The target is the crp-type helix-turn-helix domain of ArcR, a transcriptional regulator from Staphylococcus aureus: KFAKDRIIKLICHLCQTVGYDQDEFYEIKQFLTIQLMSDMAGISRETAGHIIHELKDEKLVVKDHKNWLVSKHL

The starting binder is an antibody Fv, with a heavy and a light variable domain: VH: QVQLVQSGAEVKKPGASVKVSCKASGYNLAESTLNWMRQAPGQGLEWMGWIFRNGIAIKYADKFQGRVTFTLDTSISTAYMELSRLRSDDTAVYYCARNPGGYIPLAYWGQGTLVTVSS VL: DVVMTQSPLSLPVTLGQPASISCRSSQSLLNFFGMTLLHWYLQKPGQSPQLLIYKVSNRASGVPDRFSGSGSGTDFTLKISRVEAEDVGVYYCMQSRYFPYTFGQGTKLEIK

Predicted complex (target, then binder):
Amino acid sequence: KFAKDRIIKLICHLCQTVGYDQDEFYEIKQFLTIQLMSDMAGISRETAGHIIHELKDEKLVVKDHKNWLVSKHL
Amino acid sequence: QVQLVQSGAEVKKPGASVKVSCKASGYNLAESTLNWMRQAPGQGLEWMGWIFRNGIAIKYADKFQGRVTFTLDTSISTAYMELSRLRSDDTAVYYCARNPGGYIPLAYWGQGTLVTVSS
Amino acid sequence: DVVMTQSPLSLPVTLGQPASISCRSSQSLLNFFGMTLLHWYLQKPGQSPQLLIYKVSNRASGVPDRFSGSGSGTDFTLKISRVEAEDVGVYYCMQSRYFPYTFGQGTKLEIK
């Protein structure tokens, strides 16, 4: 829960600073990995990976080639 | 300028499938979100799901999961909603609707397609 | 599912008078981006719904300025400053914060 909020807040910040508006999603075209997100959020890579998997299952985050699509429902 | 023109009314028997088309003009169907809704006679509106960016992401409302399929044919600027294993309570007017940029949900609607399911 | 509750369900109004429609959600509609995902639609007799107000207070293109929206959290209001004959129809609030998107029951506005 606490870690999930931290990674969601990080993702929202990235959308608002470097994201592109793509209708229902923001698109982050910057190089972004689960490891990098875990480092920036201050949580383990394993924890970040589980959280990102949950978000993908819910269609709140989608990976399109190298880009991350983040739902505006987040 | 933006127009969504849907296929005509259909009458179906229980157990059959229906495929409603939604032809778009005035924007690129493949780069936008298209929603599907329905409205039973004399009732309110019910969201069925959306298809985004040529199918990169598709969300179905849980009650329709397993029965509904959204597809796009970008060569003719047409979206499709197919609902299978029809029941009499699927009788409704079905609508497509577009979200333009800036997250403005359901800004443009098709004219609706009446699907009647009766034995 | 988020329940959207409208009040009143039937709204007879004298032509030229103001009208107000309430919408209450079972959960906050504020997302992590700071947007409140509550929208209003009008379905005129025999027509498809049309967007009036998005994200609480933003008028859609072509919507007269006599329509306004307000609210926060779980309580929202649509106001019509002077009702005209063309305003007749069913008004729906809709939330897009949580899947599935859900609509209120509708408020039928009639000229008395």

Binder residues carry the prefix H: or L: for their chain, and target residues have no prefix. Numbering runs sequentially along each chain, without an antibody scheme.

The site has two neighbouring parts. The heavy chain mainly faces an acidic loop, D23 and E24, and the strand residues on either side, including Q22, F25 and E27. The light chain covers a helical face bearing I8, C12, C15 and Q16, along with the target's tail, K72 to L74.

All structures and binding outcomes here are computed, not measured. Each candidate is made from the best design so far, called the baseline, and compared with it.

How does predicted affinity change with L:F32->L? It rises. In CDR-L1, the phenylalanine rests against I8 and L74 and shares a backbone hydrogen bond with L74. Leucine gives up that bond and I8, settling between C12 and L74, while heavy-chain contacts around D23 rearrange. A smaller hydrophobic side chain may fit better between helix and tail. This candidate becomes the baseline.

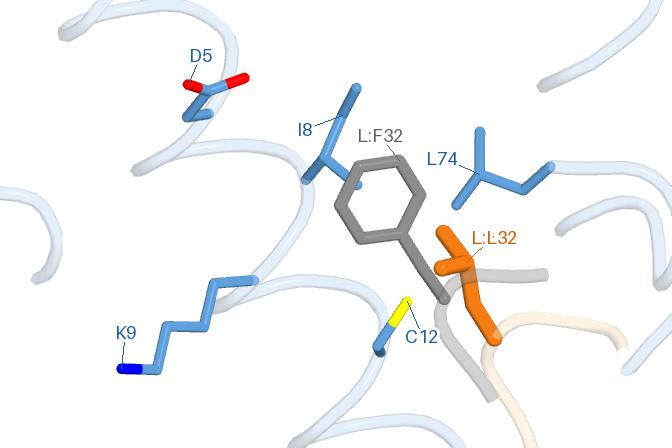
L:F32->L beside I8, C12 and L74, with the old side chain in gray, the new one in orange and target residues in blue. Only one of the repeated predictions is pictured each time, with dashes for its possible hydrogen bonds; some don't hold up in repeat predictions, and the text doesn't count them.

How do H:W50->N and H:I56->L together alter the interaction with the target? The predicted interaction is greatly diminished. Both sit in CDR-H2, where the tryptophan lies against E24 and F25 and the isoleucine meets D64. The altered complex cannot be modelled reliably, and this pairing alone cannot tell us which substitution is responsible. The baseline stays.

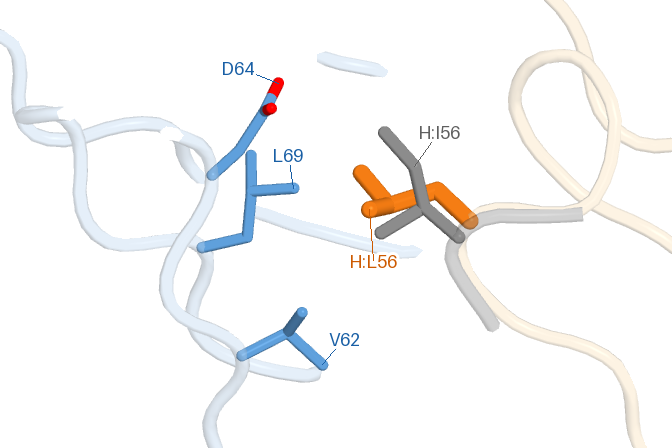
H:I56->L near V62, D64 and L69.

What does H:W50->N do to the interaction on its own? It is predicted to loosen it sharply. Again there is no dependable structure to inspect. In this baseline, a small amide apparently cannot make up for the broad ring covering E24 and F25. That could be enough to account for the previous result, and the candidate is set aside.

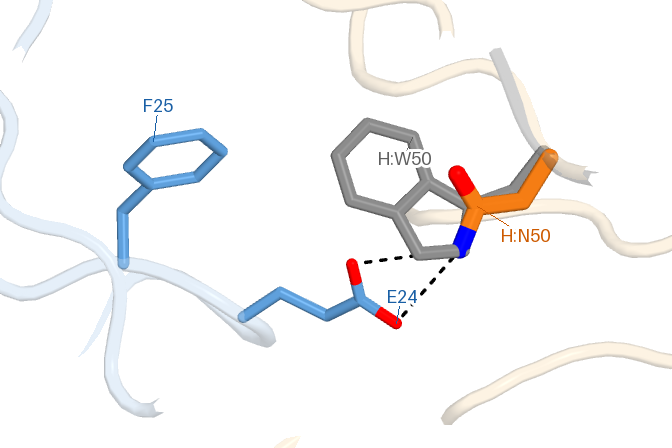
H:W50->N beside E24 and F25.

What do H:T33->N and L:N31->H do to affinity? They reduce predicted affinity by a wide margin. The threonine in CDR-H1 hydrogen-bonds to D23 and touches E24, while the asparagine in CDR-L1 bonds to the backbone of K72. Larger replacements may upset these short polar contacts, but the new arrangement is uncertain and the effects cannot be separated. Neither is kept.

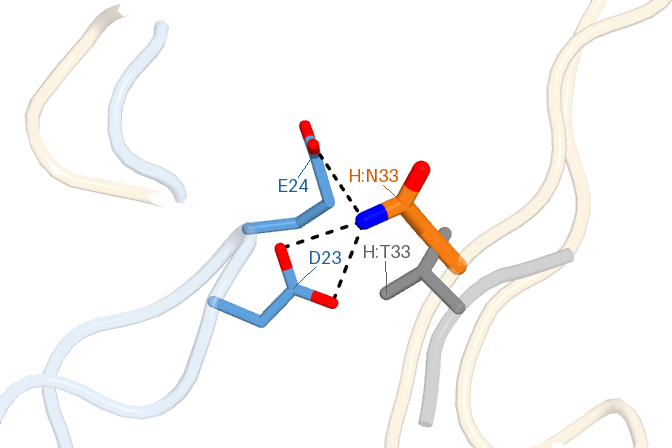
H:T33->N next to D23 and E24.

What change in predicted affinity comes from H:I56->L alone? It holds about steady. Isoleucine touches D64, and leucine reaches V62 and L69 as well. The wider contact brings no clear benefit, suggesting that either branched side chain serves along these strands. The baseline keeps isoleucine.

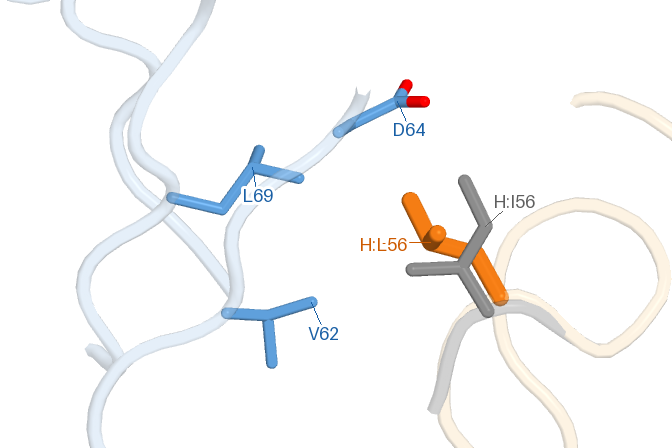
H:I56->L with V62, D64 and L69.

How does H:T33->Y alter the interaction? The modelled interaction is much diminished, so threonine stays. Its small side chain holds a hydroxyl beside D23 while fitting against E24. Tyrosine also has a hydroxyl, but at the far end of a bulky ring. Crowding is plausible, though no trustworthy placement emerges to confirm it.

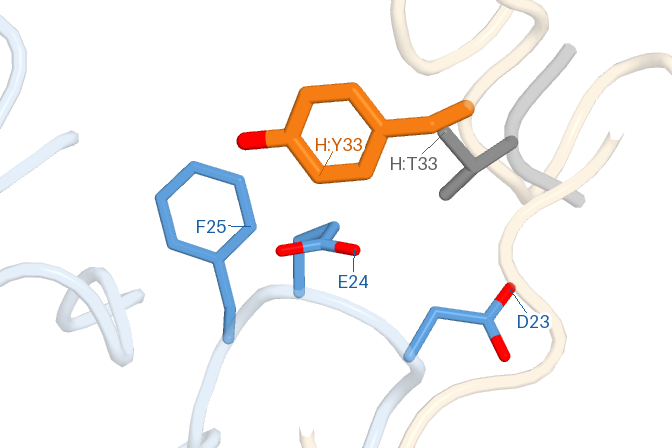
H:T33->Y beside D23, E24 and F25.

What do H:Y103->K and L:F99->T do to the interaction? They are predicted to loosen it. The CDR-H3 tyrosine spans D23, E24 and K72, whereas lysine lies against D21. In CDR-L3, threonine loses the phenylalanine's contact with H73. Backbone hydrogen bonds appear elsewhere, but some CDR-H2 packing on Q22, E24 and F25 disappears. Losing either ring could matter, and both are retained.

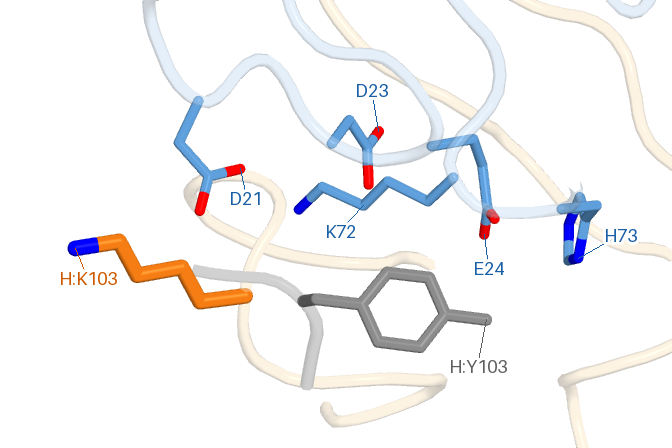
H:Y103->K among D21, D23, E24, K72 and H73.

What does H:F52->H do to affinity for the target? It reduces predicted affinity steeply. This CDR-H2 phenylalanine sits against Q22 and F25. Histidine is smaller and more polar, so it may be a poorer partner for the F25 ring, although its position is too uncertain to read contacts from. The baseline is unchanged.

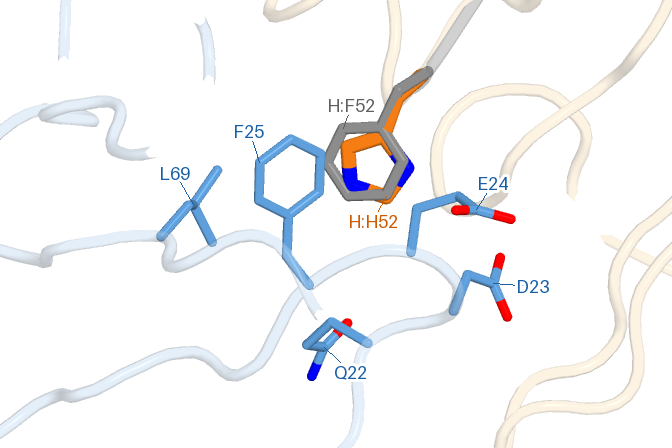
H:F52->H near Q22, F25 and L69.

How does predicted affinity respond to L:L32->I? It stays about level. Isoleucine touches C12 and L74 just as leucine does, and neighbouring L:F33 picks up contact with L74. The position seems to accept a medium-sized aliphatic side chain wherever it branches. Leucine remains in the baseline.

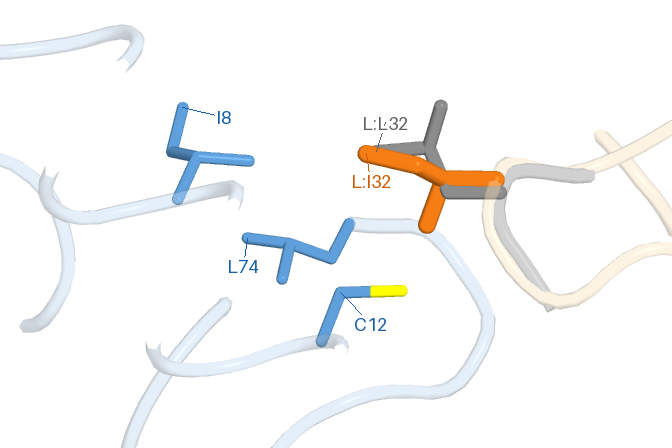
L:L32->I beside I8, C12 and L74.

How do H:F52->Y and L:R97->K alter the interaction? The predicted interaction is diminished. Tyrosine adds a hydroxyl to the ring facing Q22 and F25. Lysine removes the guanidinium group of a CDR-L3 arginine that hydrogen-bonds to the backbone of H73 and L74. With no reliable model of the new contacts, either change could carry the cost, and neither goes forward.

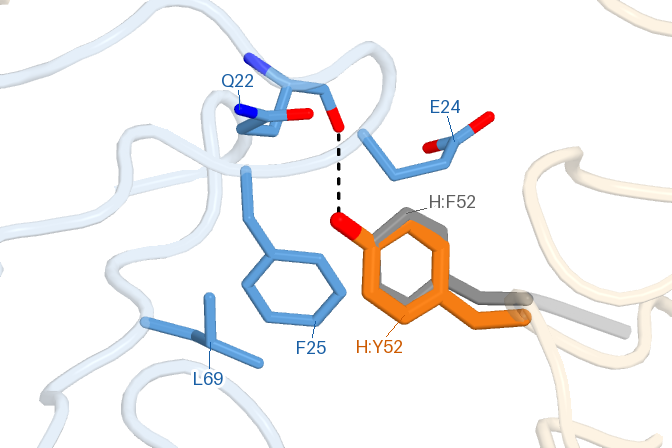
H:F52->Y near Q22, E24, F25 and L69.

What do H:W50->N and H:P100->G together do to the interaction? They are predicted to tighten it greatly. Asparagine replaces the tryptophan's packing on E24 and F25 with a hydrogen bond to E24. In CDR-H3, proline has no lasting target contact, and glycine only grazes D23. Nearby, H:Y103 gains a hydrogen bond to H73 and the H:T33 backbone regains one to D23, while H:F52 lets go of Q22.

Since H:W50->N alone fares so badly, the glycine makes the difference between those candidates, perhaps by freeing the loop to settle around D23 and E24. Glycine is not tested alone, so we cannot say whether asparagine helps or is merely tolerated. Both enter the baseline.

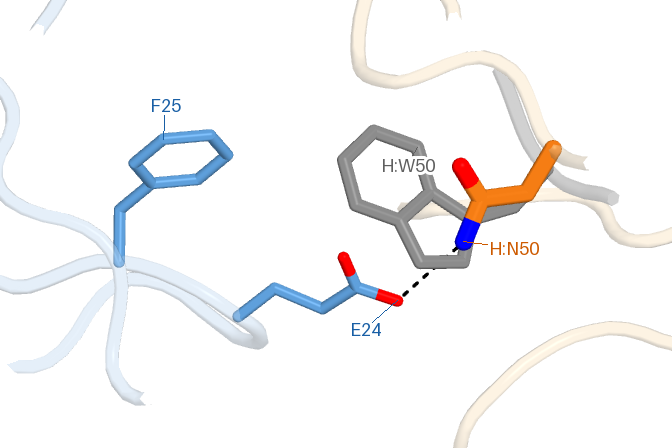
H:W50->N with E24 and F25.

What does H:N35->R do to affinity? It cuts predicted affinity severely. This CDR-H1 asparagine only brushes E24. Arginine might look like a natural partner for that acid, but the candidate yields no credible bound arrangement. There may simply be too little room for so long a side chain. Asparagine stays.

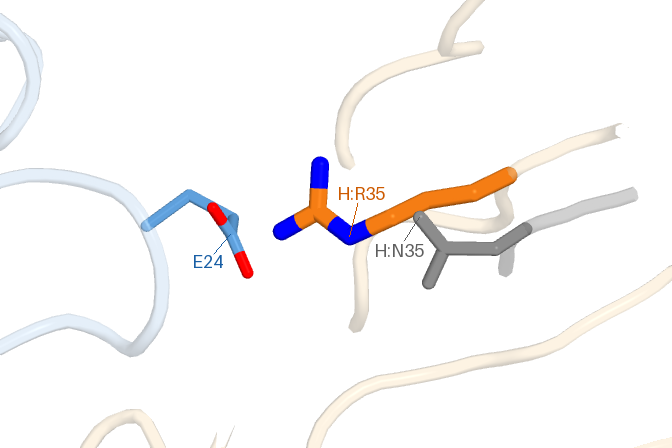
H:N35->R near E24.

What happens to predicted affinity with H:N50->E? It falls a long way. Asparagine hydrogen-bonds to E24, whereas glutamate makes no persistent contact with the target. H:N99 also loses its bond to E24, and H:T33 its packing there. Repulsion between the acids probably disturbs the surrounding network, and the substitution is dropped.

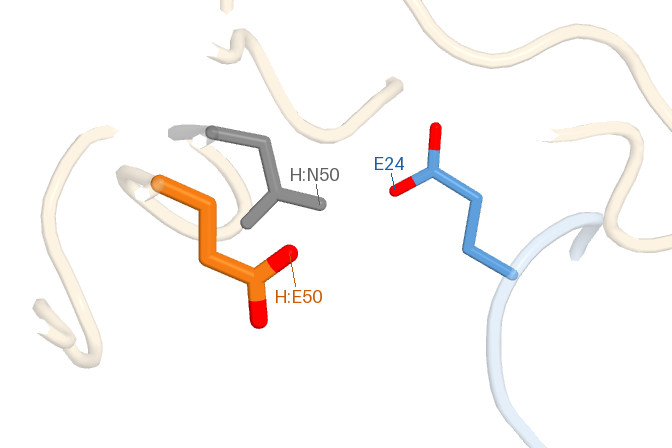
H:N50->E beside E24.

How do H:F52->S and L:N31->D alter the interaction? The computed interaction is heavily diminished. Serine scarcely reaches F25, where phenylalanine packs, and aspartate loses the asparagine's hydrogen bond to the K72 backbone. L:M35 also slips off K72, and H:I56 off V62. Both parts of the site suffer, so the blame cannot be assigned to either substitution. The baseline stands.

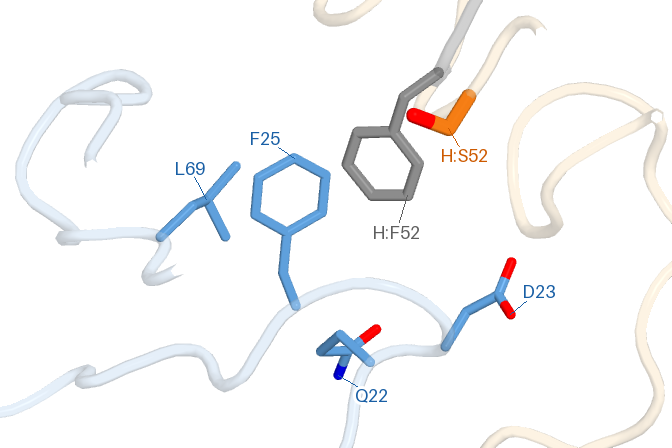
H:F52->S near Q22, D23, F25 and L69.

What do H:I58->L and L:N31->D do to the interaction? They are expected to loosen it. In CDR-H2, isoleucine and leucine alike just skim the target's K59. Aspartate again loses the K72 bond, and the same L:M35 and H:I56 contacts vanish. That makes it the likelier cause, though it is not isolated: a carboxylate cannot donate a hydrogen bond as an amide can. Neither substitution is kept.

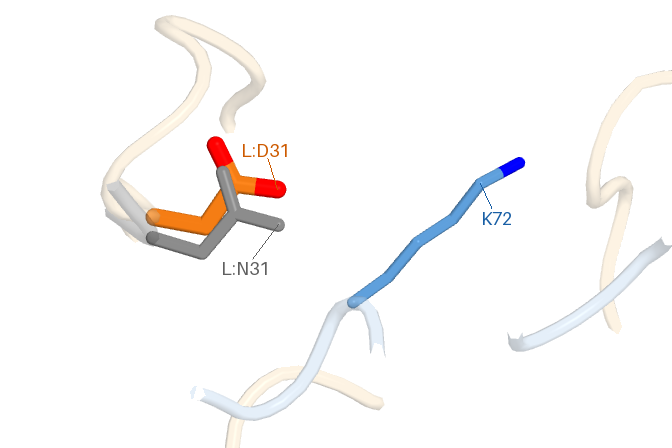
L:N31->D beside K72.

What does H:A57->V do to affinity for the target? It raises predicted affinity. Both side chains meet F25 from CDR-H2, and valine offers the ring more nonpolar surface, which may explain the gain. The binder's H:K59 also comes into contact with the target's K59, while H:I56 leaves V62. Valine joins the baseline.

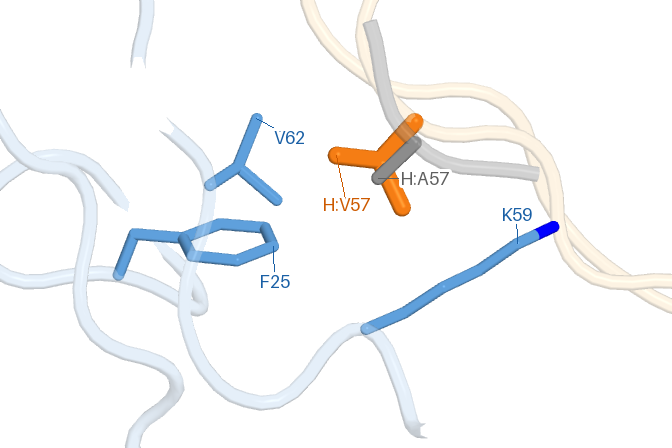
H:A57->V with the target's F25, K59 and V62.

How does predicted affinity change with L:N31->D and L:F33->Y? It falls sharply. Aspartate once more forfeits the K72 backbone bond, and L:M35 loses its contact there. In the same loop, tyrosine keeps the phenylalanine's contacts with C12, Q16, Y26 and K72, loses C15 and adds a hydrogen bond to the S71 backbone. The new bond does not rescue the pair, and tyrosine's own effect is unknown. Both are left out.

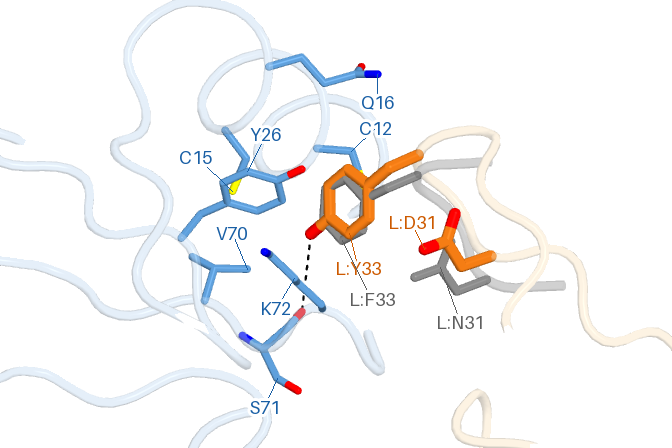
L:F33->Y and L:N31->D among C12, C15, Q16, Y26, S71 and K72.

How does L:F33->L alter the interaction? The predicted interaction is greatly diminished. Leucine still touches C12, Y26 and K72 but no longer reaches C15 or Q16, and neighbouring L:L32 comes away from C12. Hydrophobicity alone seems insufficient here, as the patch appears to suit the breadth of a phenyl ring. Phenylalanine stays.

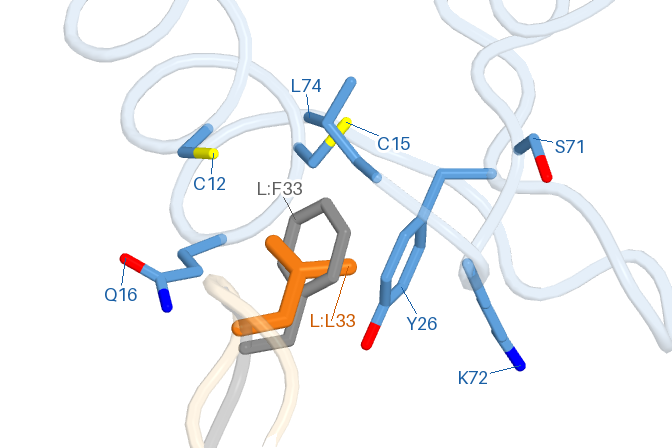
L:F33->L among C12, C15, Q16, Y26 and K72.

The best design in the series carries L:F32->L, H:W50->N, H:P100->G and H:A57->V. Its interface is modelled with confidence, and it is predicted to bind far better than the start.

Its sequence is: VH: QVQLVQSGAEVKKPGASVKVSCKASGYNLAESTLNWMRQAPGQGLEWMGNIFRNGIVIKYADKFQGRVTFTLDTSISTAYMELSRLRSDDTAVYYCARNGGGYIPLAYWGQGTLVTVSS VL: DVVMTQSPLSLPVTLGQPASISCRSSQSLLNLFGMTLLHWYLQKPGQSPQLLIYKVSNRASGVPDRFSGSGSGTDFTLKISRVEAEDVGVYYCMQSRYFPYTFGQGTKLEIK

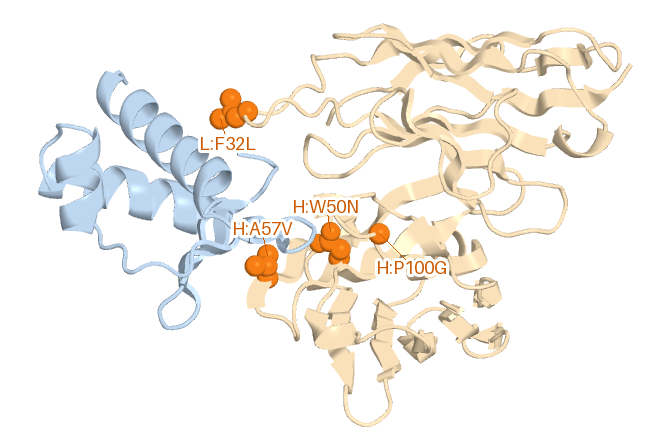
The whole final complex, with the target in pale blue, the binder in pale orange and the side chains that differ from the start as orange spheres.

Around the target's acidic loop, the predictions favor compact, neutral hydrogen-bonding side chains: threonine at H:33, alongside the unvaried asparagine at H:99, and asparagine at H:50 provided glycine accompanies it at H:100. They disfavor that asparagine with proline still in place, an acid at H:50, tyrosine at H:33 and arginine at H:35, despite its complementary charge. Beside F25 they favor nonpolar packing, from phenylalanine at H:52 and valine at H:57, while H:56 accepts isoleucine or leucine.

Along the helix and tail, the predictions favor leucine or isoleucine at L:32 next to a full phenylalanine ring at L:33. Evidence from paired substitutions, which is less direct, supports keeping asparagine at L:31 and arginine at L:97 to bond with the tail's backbone, and the rings of H:Y103 and L:F99 beside K72 and H73. Avoid shrinking L:F33 or making H:F52 more polar, and be wary of aspartate at L:31, since every candidate carrying it is predicted to bind more weakly.